Side-chain replacements in an antibody Fv directed at a bacterial peptide methionine sulfoxide reductase

The target sequence, which may be one domain of the enzyme: MASGPKPQYLLRLDELTDGYSVVLYGNKKWGATKTTFTGGRSTKFYAEALDGSDFISLNLYRTRNGPKLKPCEMPAEKVIDFLKNYICFDQP

The starting Fv: VH: EVQLLESGGGLVQPGGSLRLSCAASGFTFSSKWMSWVRQAPGKGLELVSDIPNSSSPTATYYSDSVKDRFTISRDDSKNTLYLQMNSLRAEDTAVYYCTVEKADEFAYWGQGTLVTVSS VL: DIQLTQSPSSLSASVGDRVTITCRASQSLEDMGLYFLHWYQQKPGKAPKLLIYRASKLESGVPSRFSGSGSGTDFTLTISSLQPEDFATYYCQHSLWTPWTFGGGTKVEIK

This is the structural model for those sequences.
């Protein structure tokens, strides 16, 4: 079945389960929380390095014009890099 | 220092097979999306395939020109990327580059390995 | 598929010249205020090397005479003062949607 184009960072956000999880990014452990509202049309994502050195914060809204990712007071490229390159900590 | 070293190229007849390897070092291999990009002699660049990092269930990508003939794979325990090339055609003649995707750009490239498909 | 058209396909220039290369996309490469367009340099017999990412960001180790600009569908790579080592072929590449594609290249030759 053919599917339309999807930016990799959106796929990576969707691949995380809702709730809290630990991921690896930048050779550090991060606590990441994904909360989905309104039947999946709104997502809040927050992650913080467990050593307290950095954080990621964003909202995602799924509109009829497609998904809109809104970084919370940080550059969009910071959140895109995180989403693409995290590793699930408890994956085999 | 990031290093990528391709191997496995050579001369092969149409319909034949080759397996390319790319030995990687200097970065966390399992976290990175990896790609093969090729360049036919005197021509431009073409993305052949890419493969997600080890924790992503996203399907691998293949260009239409190689779909169902080429298979990309990775072995994170050996820090090695592979390209299995079957049913080779003359138009597959190219230098094949192993690349690392950073966010979405091809940040590091190997030296390339030449595949020549000729009678 | 998003097509990238580079111009010129080749040019001749002298050391010290200001060189401008353009890349036009068949549709906008903008998302979230970012431009998903990158520039590479390739010398004969060598692998491509990333120069500029996201239209305007200079890759580490790349000389400051290289710069990128543009928006939407129209992008420019500029070499402010051409050096002997800059004679090469330059490619643009987009990473917005699959398939990621490259422009046809611009060959910069010594006059």
């Amino acid at each position: 079945m053919a599917s339309g184009p999807k930016p990799q960072y959106l796929l990576r956000l969707d691949e995380l389960t809702d709730g809290y999880s630990v991921v690896l990014y930048g050779n550090k452990k991060w606590g990441a929380t994904k909360t989905t509202f309104t039947g999946g049309r709104s997502t809040k994502f927050y992650a913080e390095a467990l050593d307290g050195s950095d954080f990621i914060s964003l909202n995602l809204y799924r509109t009829r014009n497609g998904p809109k990712l809104k970084p919370c007071e940080m550059p969009a490229e910071k959140v895109i890099d995180f989403l693409k390159n995290y590793i699930c900590f408890d994956q085999p | 220092e990031v290093q990528l070293l391709e191997s496995g190229g050579g001369l092969v007849q149409p319909g034949g097979s080759l397996r390319l390897s790319c030995a990687a070092s200097g970065f966390t291999f399992s976290s990175k999306w990896m790609s093969w990009v090729r360049q036919a002699p005197g021509k431009g660049l073409e993305l052949v395939s890419d493969i997600p990092n080890s924790s992503s269930p996203t399907a691998t990508y293949y260009s239409d020109s190689v779909k169902d003939r080429f298979t990309i794979s990775r072995d994170d325990s050996k820090n090695t990327l592979y390209l299995q090339m079957n049913s080779l055609r003359a138009e597959d003649t190219a230098v094949y580059y192993c690349t690392v995707e950073k966010a979405d750009e091809f940040a590091y490239w190997g030296q390339g390995t030449l595949v020549t498909v000729s009678s | 598929d998003i097509q990238l058209t580079q111009s010129p396909s080749s040019l001749s220039a002298s050391v010290g010249d200001r060189v401008t290369i353009t890349c036009r996309a068949s549709q906008s490469l903008e998302d979230m205020g970012l431009y998903f367009l990158h520039w590479y340099q390739q010398k004969p017999g060598k692998a491509p090397k990333l120069l500029i990412y996201r239209a305007s960001k200079l890759e580490s180790g790349v000389p400051s005479r290289f710069s990128g600009s543009g928006s939407g569908t129209d992008f420019t790579l500029t070499i402010s003062s051409l050096q002997p080592e800059d004679f090469a072929t330059y490619y643009c590449q987009h990473s917005l949607w699959t398939p990621w594609t490259f422009g046809g290249g611009t060959k910069v030759e010594i006059k």

All structures and binding outcomes described here were computed, and none was measured. Numbering runs sequentially along each chain rather than following an antibody scheme. Binder residues are marked VH or VL, and unmarked residues belong to the target.

The site consisted mainly of helical residues, Gln8 to Glu15 on one hand and Ala76 to Asn85 on the other, with loops adjoining. In the starting model, VH Trp33 lay against Gln8, Arg12 and Lys84, and VH Glu101 formed a salt bridge with Lys84. CDR-H2 reached Glu15 and the loop from Tyr86 to Cys88. CDR-L1 covered Tyr9, Leu69 and Ile80, CDR-L2 paired with Glu77, and CDR-L3 touched Pro5 and Gln8. This Fv served as the best design so far until a mutant surpassed it.

1. The mutant VH S31D + VH K102Y + VL L96Q was computed to be unfavorable. VH Ser31 in CDR-H1 had rested against Ile87, whereas the aspartate only grazed Asn85. VH Tyr102 in CDR-H3 made a backbone hydrogen bond to Lys84, and VL position 96 stayed at the margin near Pro7. VH Ser55 also lost its bond to the Cys88 backbone. A carboxylate may be a poor neighbor for nonpolar Ile87, but the three replacements could not be judged separately.

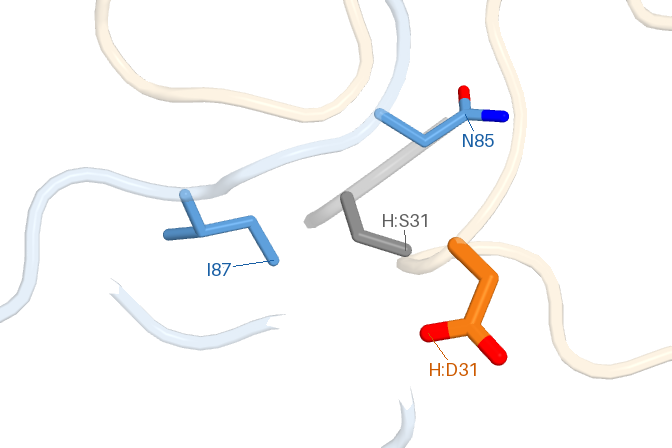
VH S31D near Asn85 and Ile87, with the old side chain in gray, the new one in orange and target residues in blue. In every panel, a dashed line is a polar contact in that particular model; the description keeps to bonds found in a majority of the models.

2. A weaker binder was expected from VH N53S + VH S56L + VL K57S. Each replacement removed a polar interaction. VH Ser53 in CDR-H2 lacked the asparagine's hydrogen bonds to the backbone of Lys84 and Tyr86. VH Leu56 still lay against Arg12 but had no hydroxyl to offer Glu15, and VL Ser57 in CDR-L2 gave up the salt bridge with Glu77. The Fv also shifted on the target, so no single loss could be blamed.

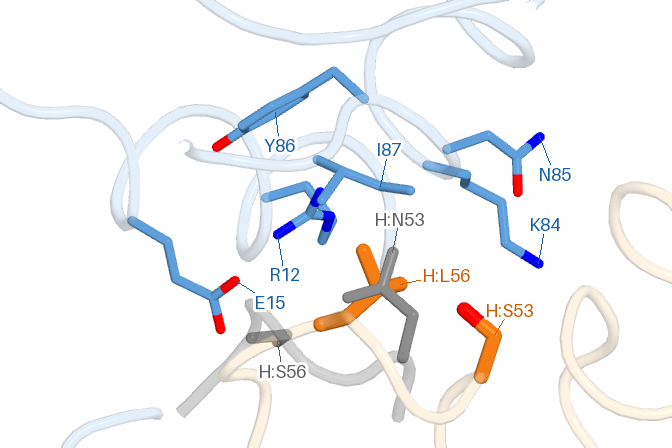
VH S56L and VH N53S, shown with Arg12, Glu15 and Lys84 through Ile87.

3. VH N53D alone was predicted to destabilize the complex severely, and the model could no longer place the Fv with confidence. Aspartate has nearly the shape of asparagine but cannot donate hydrogen bonds. The amide had probably been donating to the backbone carbonyls of Lys84 and Tyr86, which would repel a carboxylate.

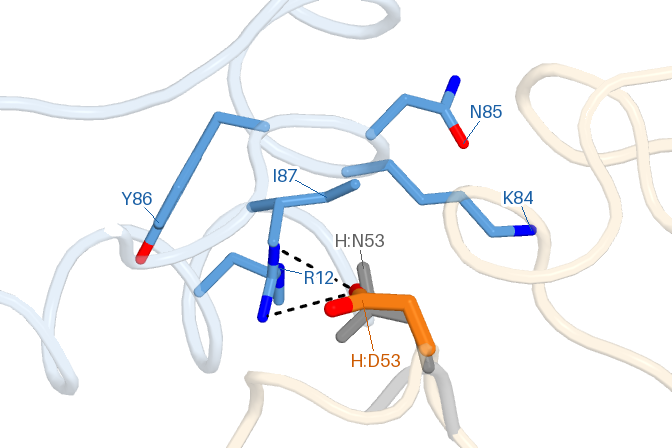
VH N53D beside Arg12 and Lys84 through Ile87.

4. VL L34F left predicted binding about the same. The leucine in CDR-L1 had touched Ala76 and Glu77, while the phenylalanine kept only Ala76. CDR-H3 picked up contacts with Gln8, Ile80 and Lys84, without a net benefit. This position appeared to tolerate a larger hydrophobic group, and the leucine was retained.

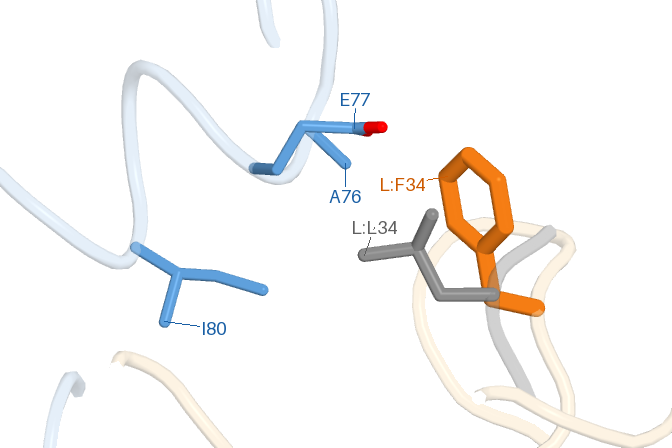
VL L34F with Ala76, Glu77 and Ile80.

5. VH E101L was computed to be highly unfavorable. The glutamate in CDR-H3 had formed the salt bridge with Lys84, and with leucine there the model gave no reliable binding geometry. A hydrocarbon side chain would leave the lysine's charge without its partner, which plausibly explained the result.

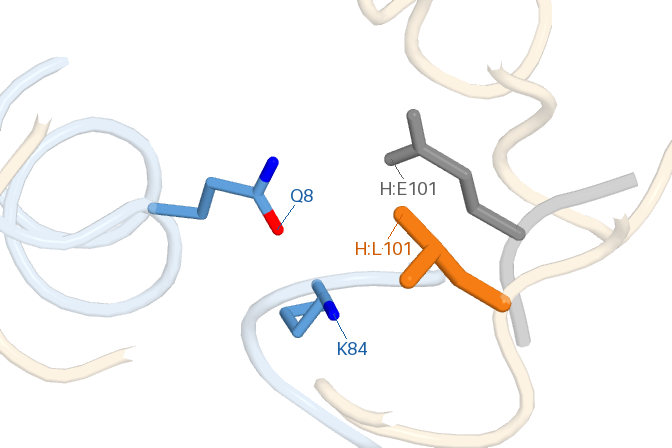
VH E101L near Gln8 and Lys84.

6. With VL D31N, the Fv was expected to be a much weaker binder. The aspartate in CDR-L1 had been hydrogen-bonded to Tyr9, and the mutant yielded no trustworthy model of the complex. Asparagine can also form hydrogen bonds, but a charged carboxylate is the better acceptor for a tyrosine hydroxyl. That difference may have mattered, although one contact hardly accounted for so large an effect.

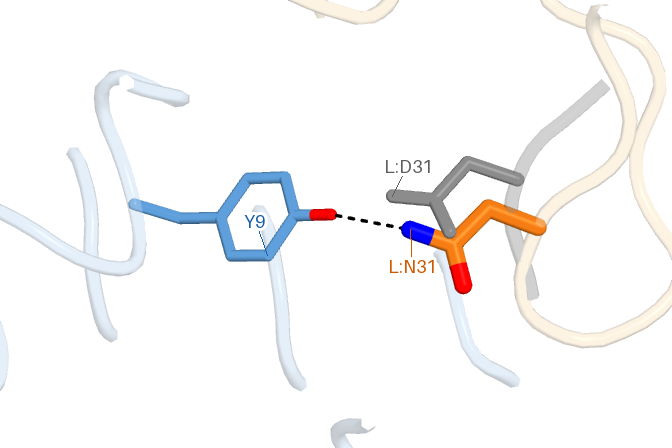
VL D31N next to Tyr9.

7. VH E101R was predicted to destabilize the complex greatly. Arginine put a positive charge where the glutamate had paired with Lys84, and the placement of the Fv again became uncertain. Since neither a neutral nor a basic replacement was tolerated, the negative charge seemed to be what this position supplied.

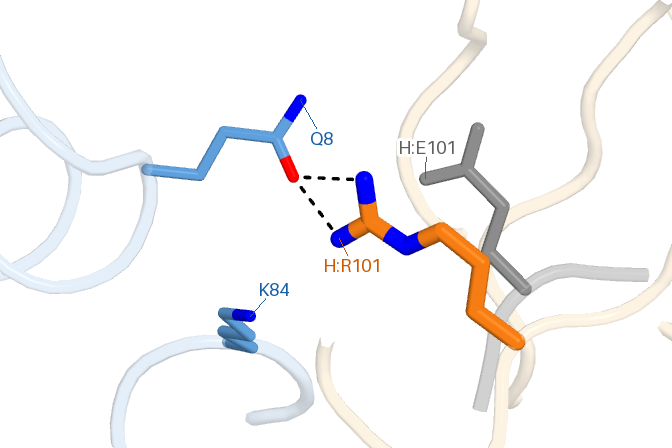
VH E101R near Gln8 and Lys84.

8. VL W97V was computed to be favorable and became the best design so far. The tryptophan in CDR-L3 had contacted only Pro5, whereas the smaller valine lay along Pro5, Lys6 and Pro7. In CDR-H3, VH Glu101 gained a hydrogen bond to Gln8, VH Ala103 settled against Ile80, and the backbone bond to Lys84 passed from VH Ala103 to VH Lys102. Similar CDR-H3 gains had brought no benefit in mutant 4, so a closer fit to the N-terminal loop was the likelier explanation.

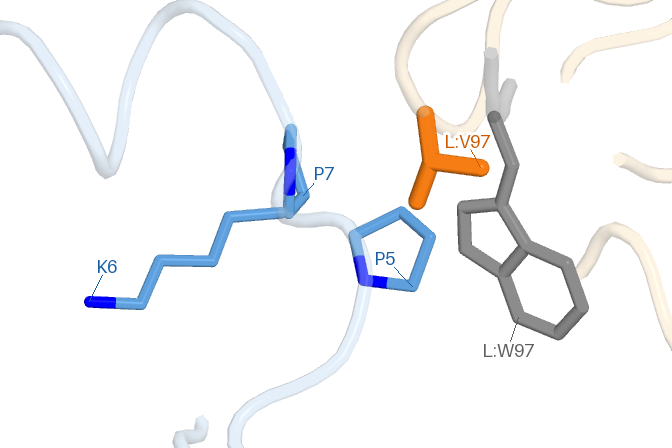
VL W97V alongside Pro5, Lys6 and Pro7.

9. Adding VH W33F + VH T58I + VL M32I gave what was expected to be a weaker binder. VH Phe33 in CDR-H1 kept the tryptophan's packing but lost its hydrogen bond to the Lys84 backbone. VH Ile58 in CDR-H2 traded the threonine's bonds with Glu15 for contact with Leu11 and Arg12. In CDR-L1, flexible VL Met32 had spread across Tyr9, Leu69, Pro71, Ala76 and Ile80, but the shorter, branched isoleucine reached only Tyr9 and Leu69. Any of these losses could have contributed.

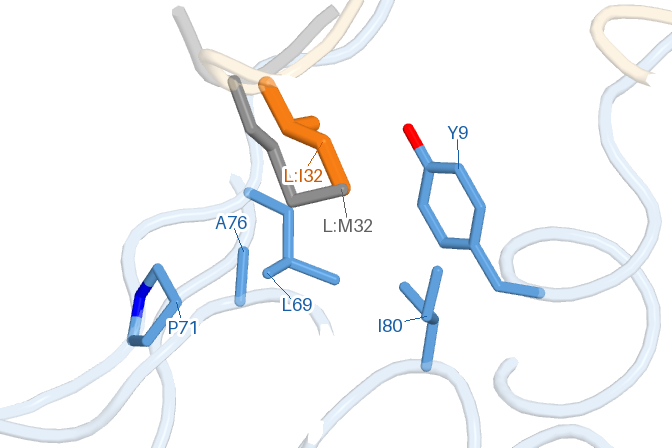
VL M32I with Tyr9, Leu69, Pro71, Ala76 and Ile80.

10. The combination VH K32Q + VH P57N + VH A103R was computed to be roughly neutral and was not carried forward. VH position 32 stayed at the fringe near Asn85. VH Asn57 made a backbone hydrogen bond to Glu15, which the proline had simply leaned against. VH Arg103 kept contact with Asp81 and took over the backbone bond to Lys84, but it left Ile80 and formed no salt bridge. Gains and losses may have canceled.

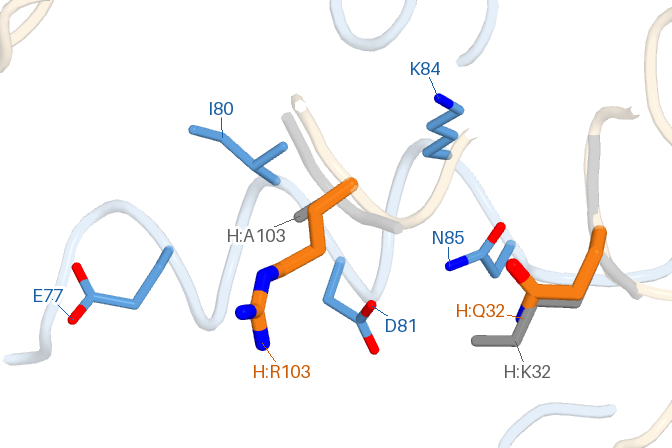
VH A103R and VH K32Q, shown with Glu77, Ile80, Asp81, Lys84 and Asn85.

11. VH S55W was predicted to stabilize the complex, making this mutant the best design so far. The serine in CDR-H2 had hydrogen-bonded to Arg12 and the backbone of Tyr86 and Cys88, and had nestled against Ile87 and Cys88. The tryptophan merely brushed Glu15 and Gln91. Its neighbors rearranged: VH Ser54 bonded to Arg12, VH Asp50 bonded to Gln8, and VH Asn53 moved its backbone partner from Lys84 and Tyr86 to Asn85. The tryptophan's own contacts did not explain the improvement.

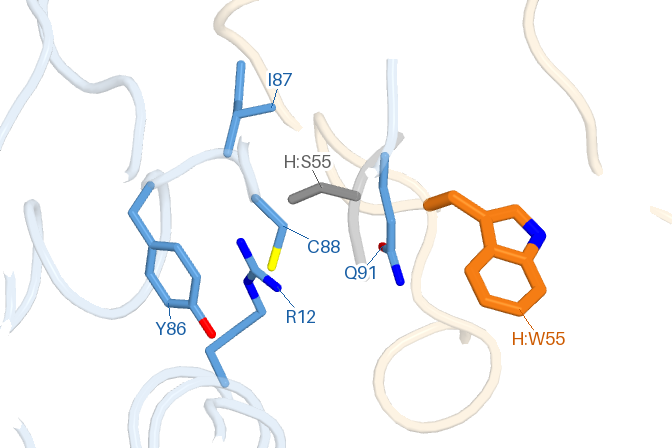
VH S55W with Arg12, Tyr86, Ile87, Cys88 and Gln91.

12. VH S30R made no appreciable difference to predicted binding and was set aside. The serine in CDR-H1 had been just within reach of Ile87. The longer arginine also approached Leu24 and Asn27, but only lightly. The edge of the site seemed to have room for it without offering a firm partner.

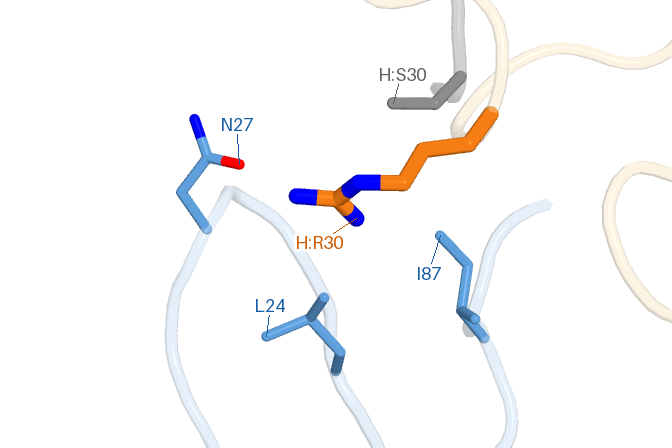
VH S30R near Leu24, Asn27 and Ile87.

13. VH W33F + VH P57K + VH T58I was computed to be unfavorable. VH Lys57 and VH Ile58 both made backbone hydrogen bonds to Glu15, where their predecessors had scarcely engaged the target in the best design so far. The isoleucine also packed against Gln8, Leu11 and Arg12, and VH Trp55 moved onto Ile87. However, VH Phe33 again lacked the bond to the Lys84 backbone, and the bonds from VH Asp50, VH Asn53 and VH Ser54 gained in mutant 11 disappeared. The added packing apparently did not compensate.

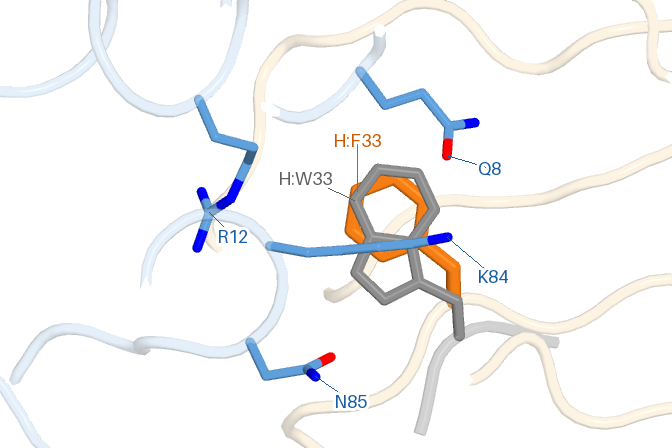
VH W33F with Gln8, Arg12, Lys84 and Asn85.

14. On its own, VH W33F was expected to give a weaker binder. Phenylalanine still packed against Gln8, Arg12 and Lys84, but it has no counterpart to the indole NH that could donate to the Lys84 carbonyl. Contacts from VH Ser54 to Ile87 and from VL Thr98 to Lys6 were also lost. This isolated result suggested that the tryptophan mattered as a donor as well as a ring, and that its replacement had contributed to the outcomes of mutants 9 and 13.

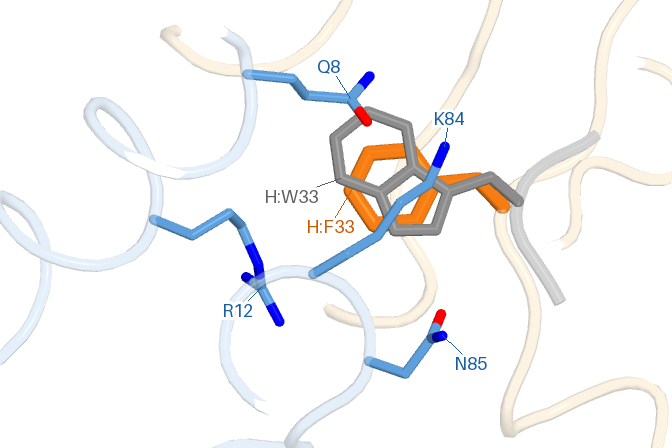
The single replacement VH W33F among Gln8, Arg12, Lys84 and Asn85.

15. VL L96D was computed to be essentially neutral, so the leucine stayed. Both side chains made only glancing contact with Pro7. Tolerance of a change from hydrophobic to acidic suggested that this CDR-L3 side chain lay largely outside the interface.

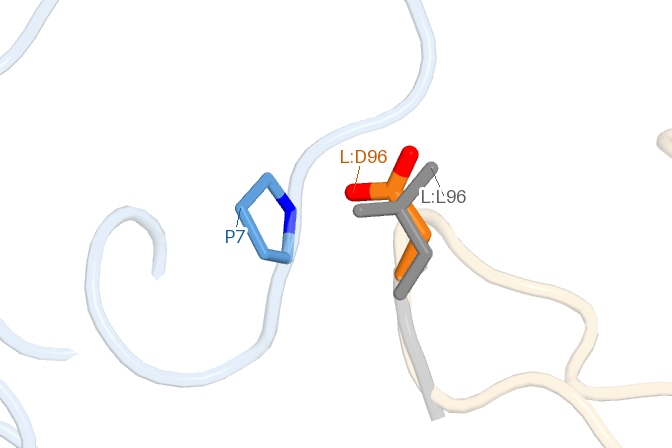
VL L96D near Pro7.

16. VH S30R + VH P57K + VL F36V was predicted to stabilize the complex and became the best design so far. VH Arg30 now packed against Ile87. VH Lys57 lay against Glu15 and bonded to it through the backbone, an interaction that proline, lacking an amide hydrogen, cannot make as a donor. VL Val36 in CDR-L1 gave up the phenylalanine's contact with Ile80. VH Trp55 settled on Ile87, and VH Asn53 returned to the backbone of Lys84 and Tyr86. Because VH S30R alone had been neutral, the gain presumably needed at least one of the other replacements, but neither was tested alone.

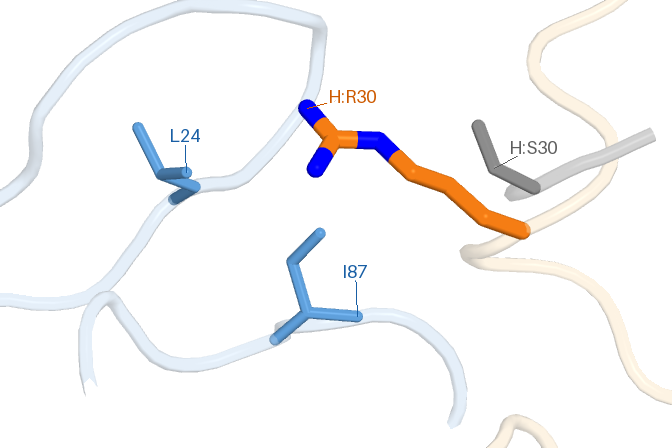
VH S30R with Leu24 and Ile87.

17. A much weaker binder was expected from VH R30D + VH S31R + VL L96G. VH Asp30 lost the contact with Ile87, while VH Arg31 left Asn85 to touch Ile87 and hydrogen-bond to Asn27. VL Gly96 remained marginal near Pro7. VH Asn53 lost its bond to the Tyr86 backbone, and VH Trp55 came away from Cys88. A looser hold on this loop may have outweighed new bonds to Lys6, Gln8 and Arg12, though the responsible replacement was not identified.

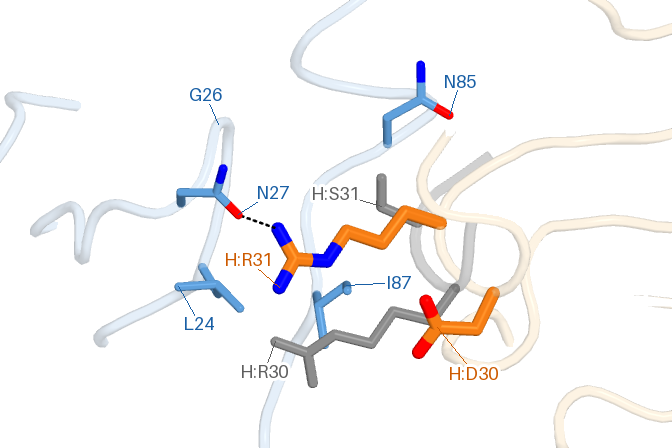
VH S31R and VH R30D, shown with Leu24, Gly26, Asn27, Asn85 and Ile87.

Mutant 16 was the best design overall, carrying VH S30R + VH S55W + VH P57K + VL F36V + VL W97V. It was expected to be a much stronger binder than the starting Fv, and its interface was modeled with confidence. In that model, VH Trp55 lay against Ile87, Cys88 and Pro92 and hydrogen-bonded to the backbone of Cys88 and Asp90.

The final Fv: VH: EVQLLESGGGLVQPGGSLRLSCAASGFTFRSKWMSWVRQAPGKGLELVSDIPNSWSKTATYYSDSVKDRFTISRDDSKNTLYLQMNSLRAEDTAVYYCTVEKADEFAYWGQGTLVTVSS VL: DIQLTQSPSSLSASVGDRVTITCRASQSLEDMGLYVLHWYQQKPGKAPKLLIYRASKLESGVPSRFSGSGSGTDFTLTISSLQPEDFATYYCQHSLVTPWTFGGGTKVEIK

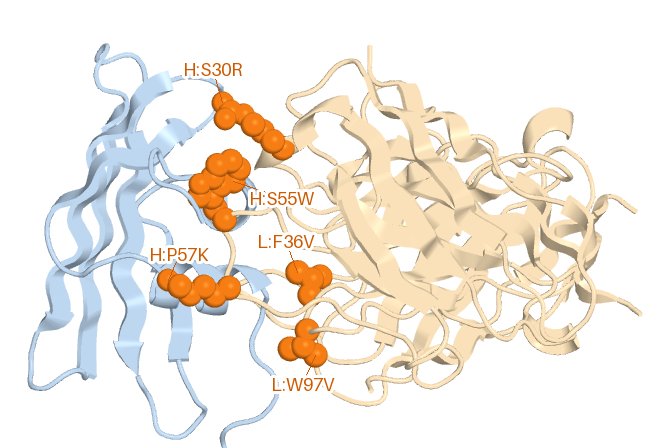
The whole final complex, with the target in pale blue, the binder in pale orange and the side chains that differ from the start as orange spheres.

The predictions favored a binder built around Lys84 and its neighboring backbone: a carboxylate at VH 101 for the lysine's charge, tryptophan at VH 33 for packing and hydrogen bonding, and an asparagine amide at VH 53. They also favored aspartate at VL 31 facing Tyr9, compact valine at VL 97 along the N-terminal loop, and tryptophan at VH 55 by the C-terminal loop. Less certain, because they were changed only in combination, were methionine at VL 32 over the hydrophobic patch, lysine at VL 57 for Glu77, and serine, lysine and threonine at VH 56 to 58 around Glu15. VL 34 and VL 96 showed some latitude. The changes to avoid were removing or reversing the charge at VH 101, neutralizing VL 31, and taking the hydrogen-bond donor from VH 33 or VH 53, even with a side chain of similar shape.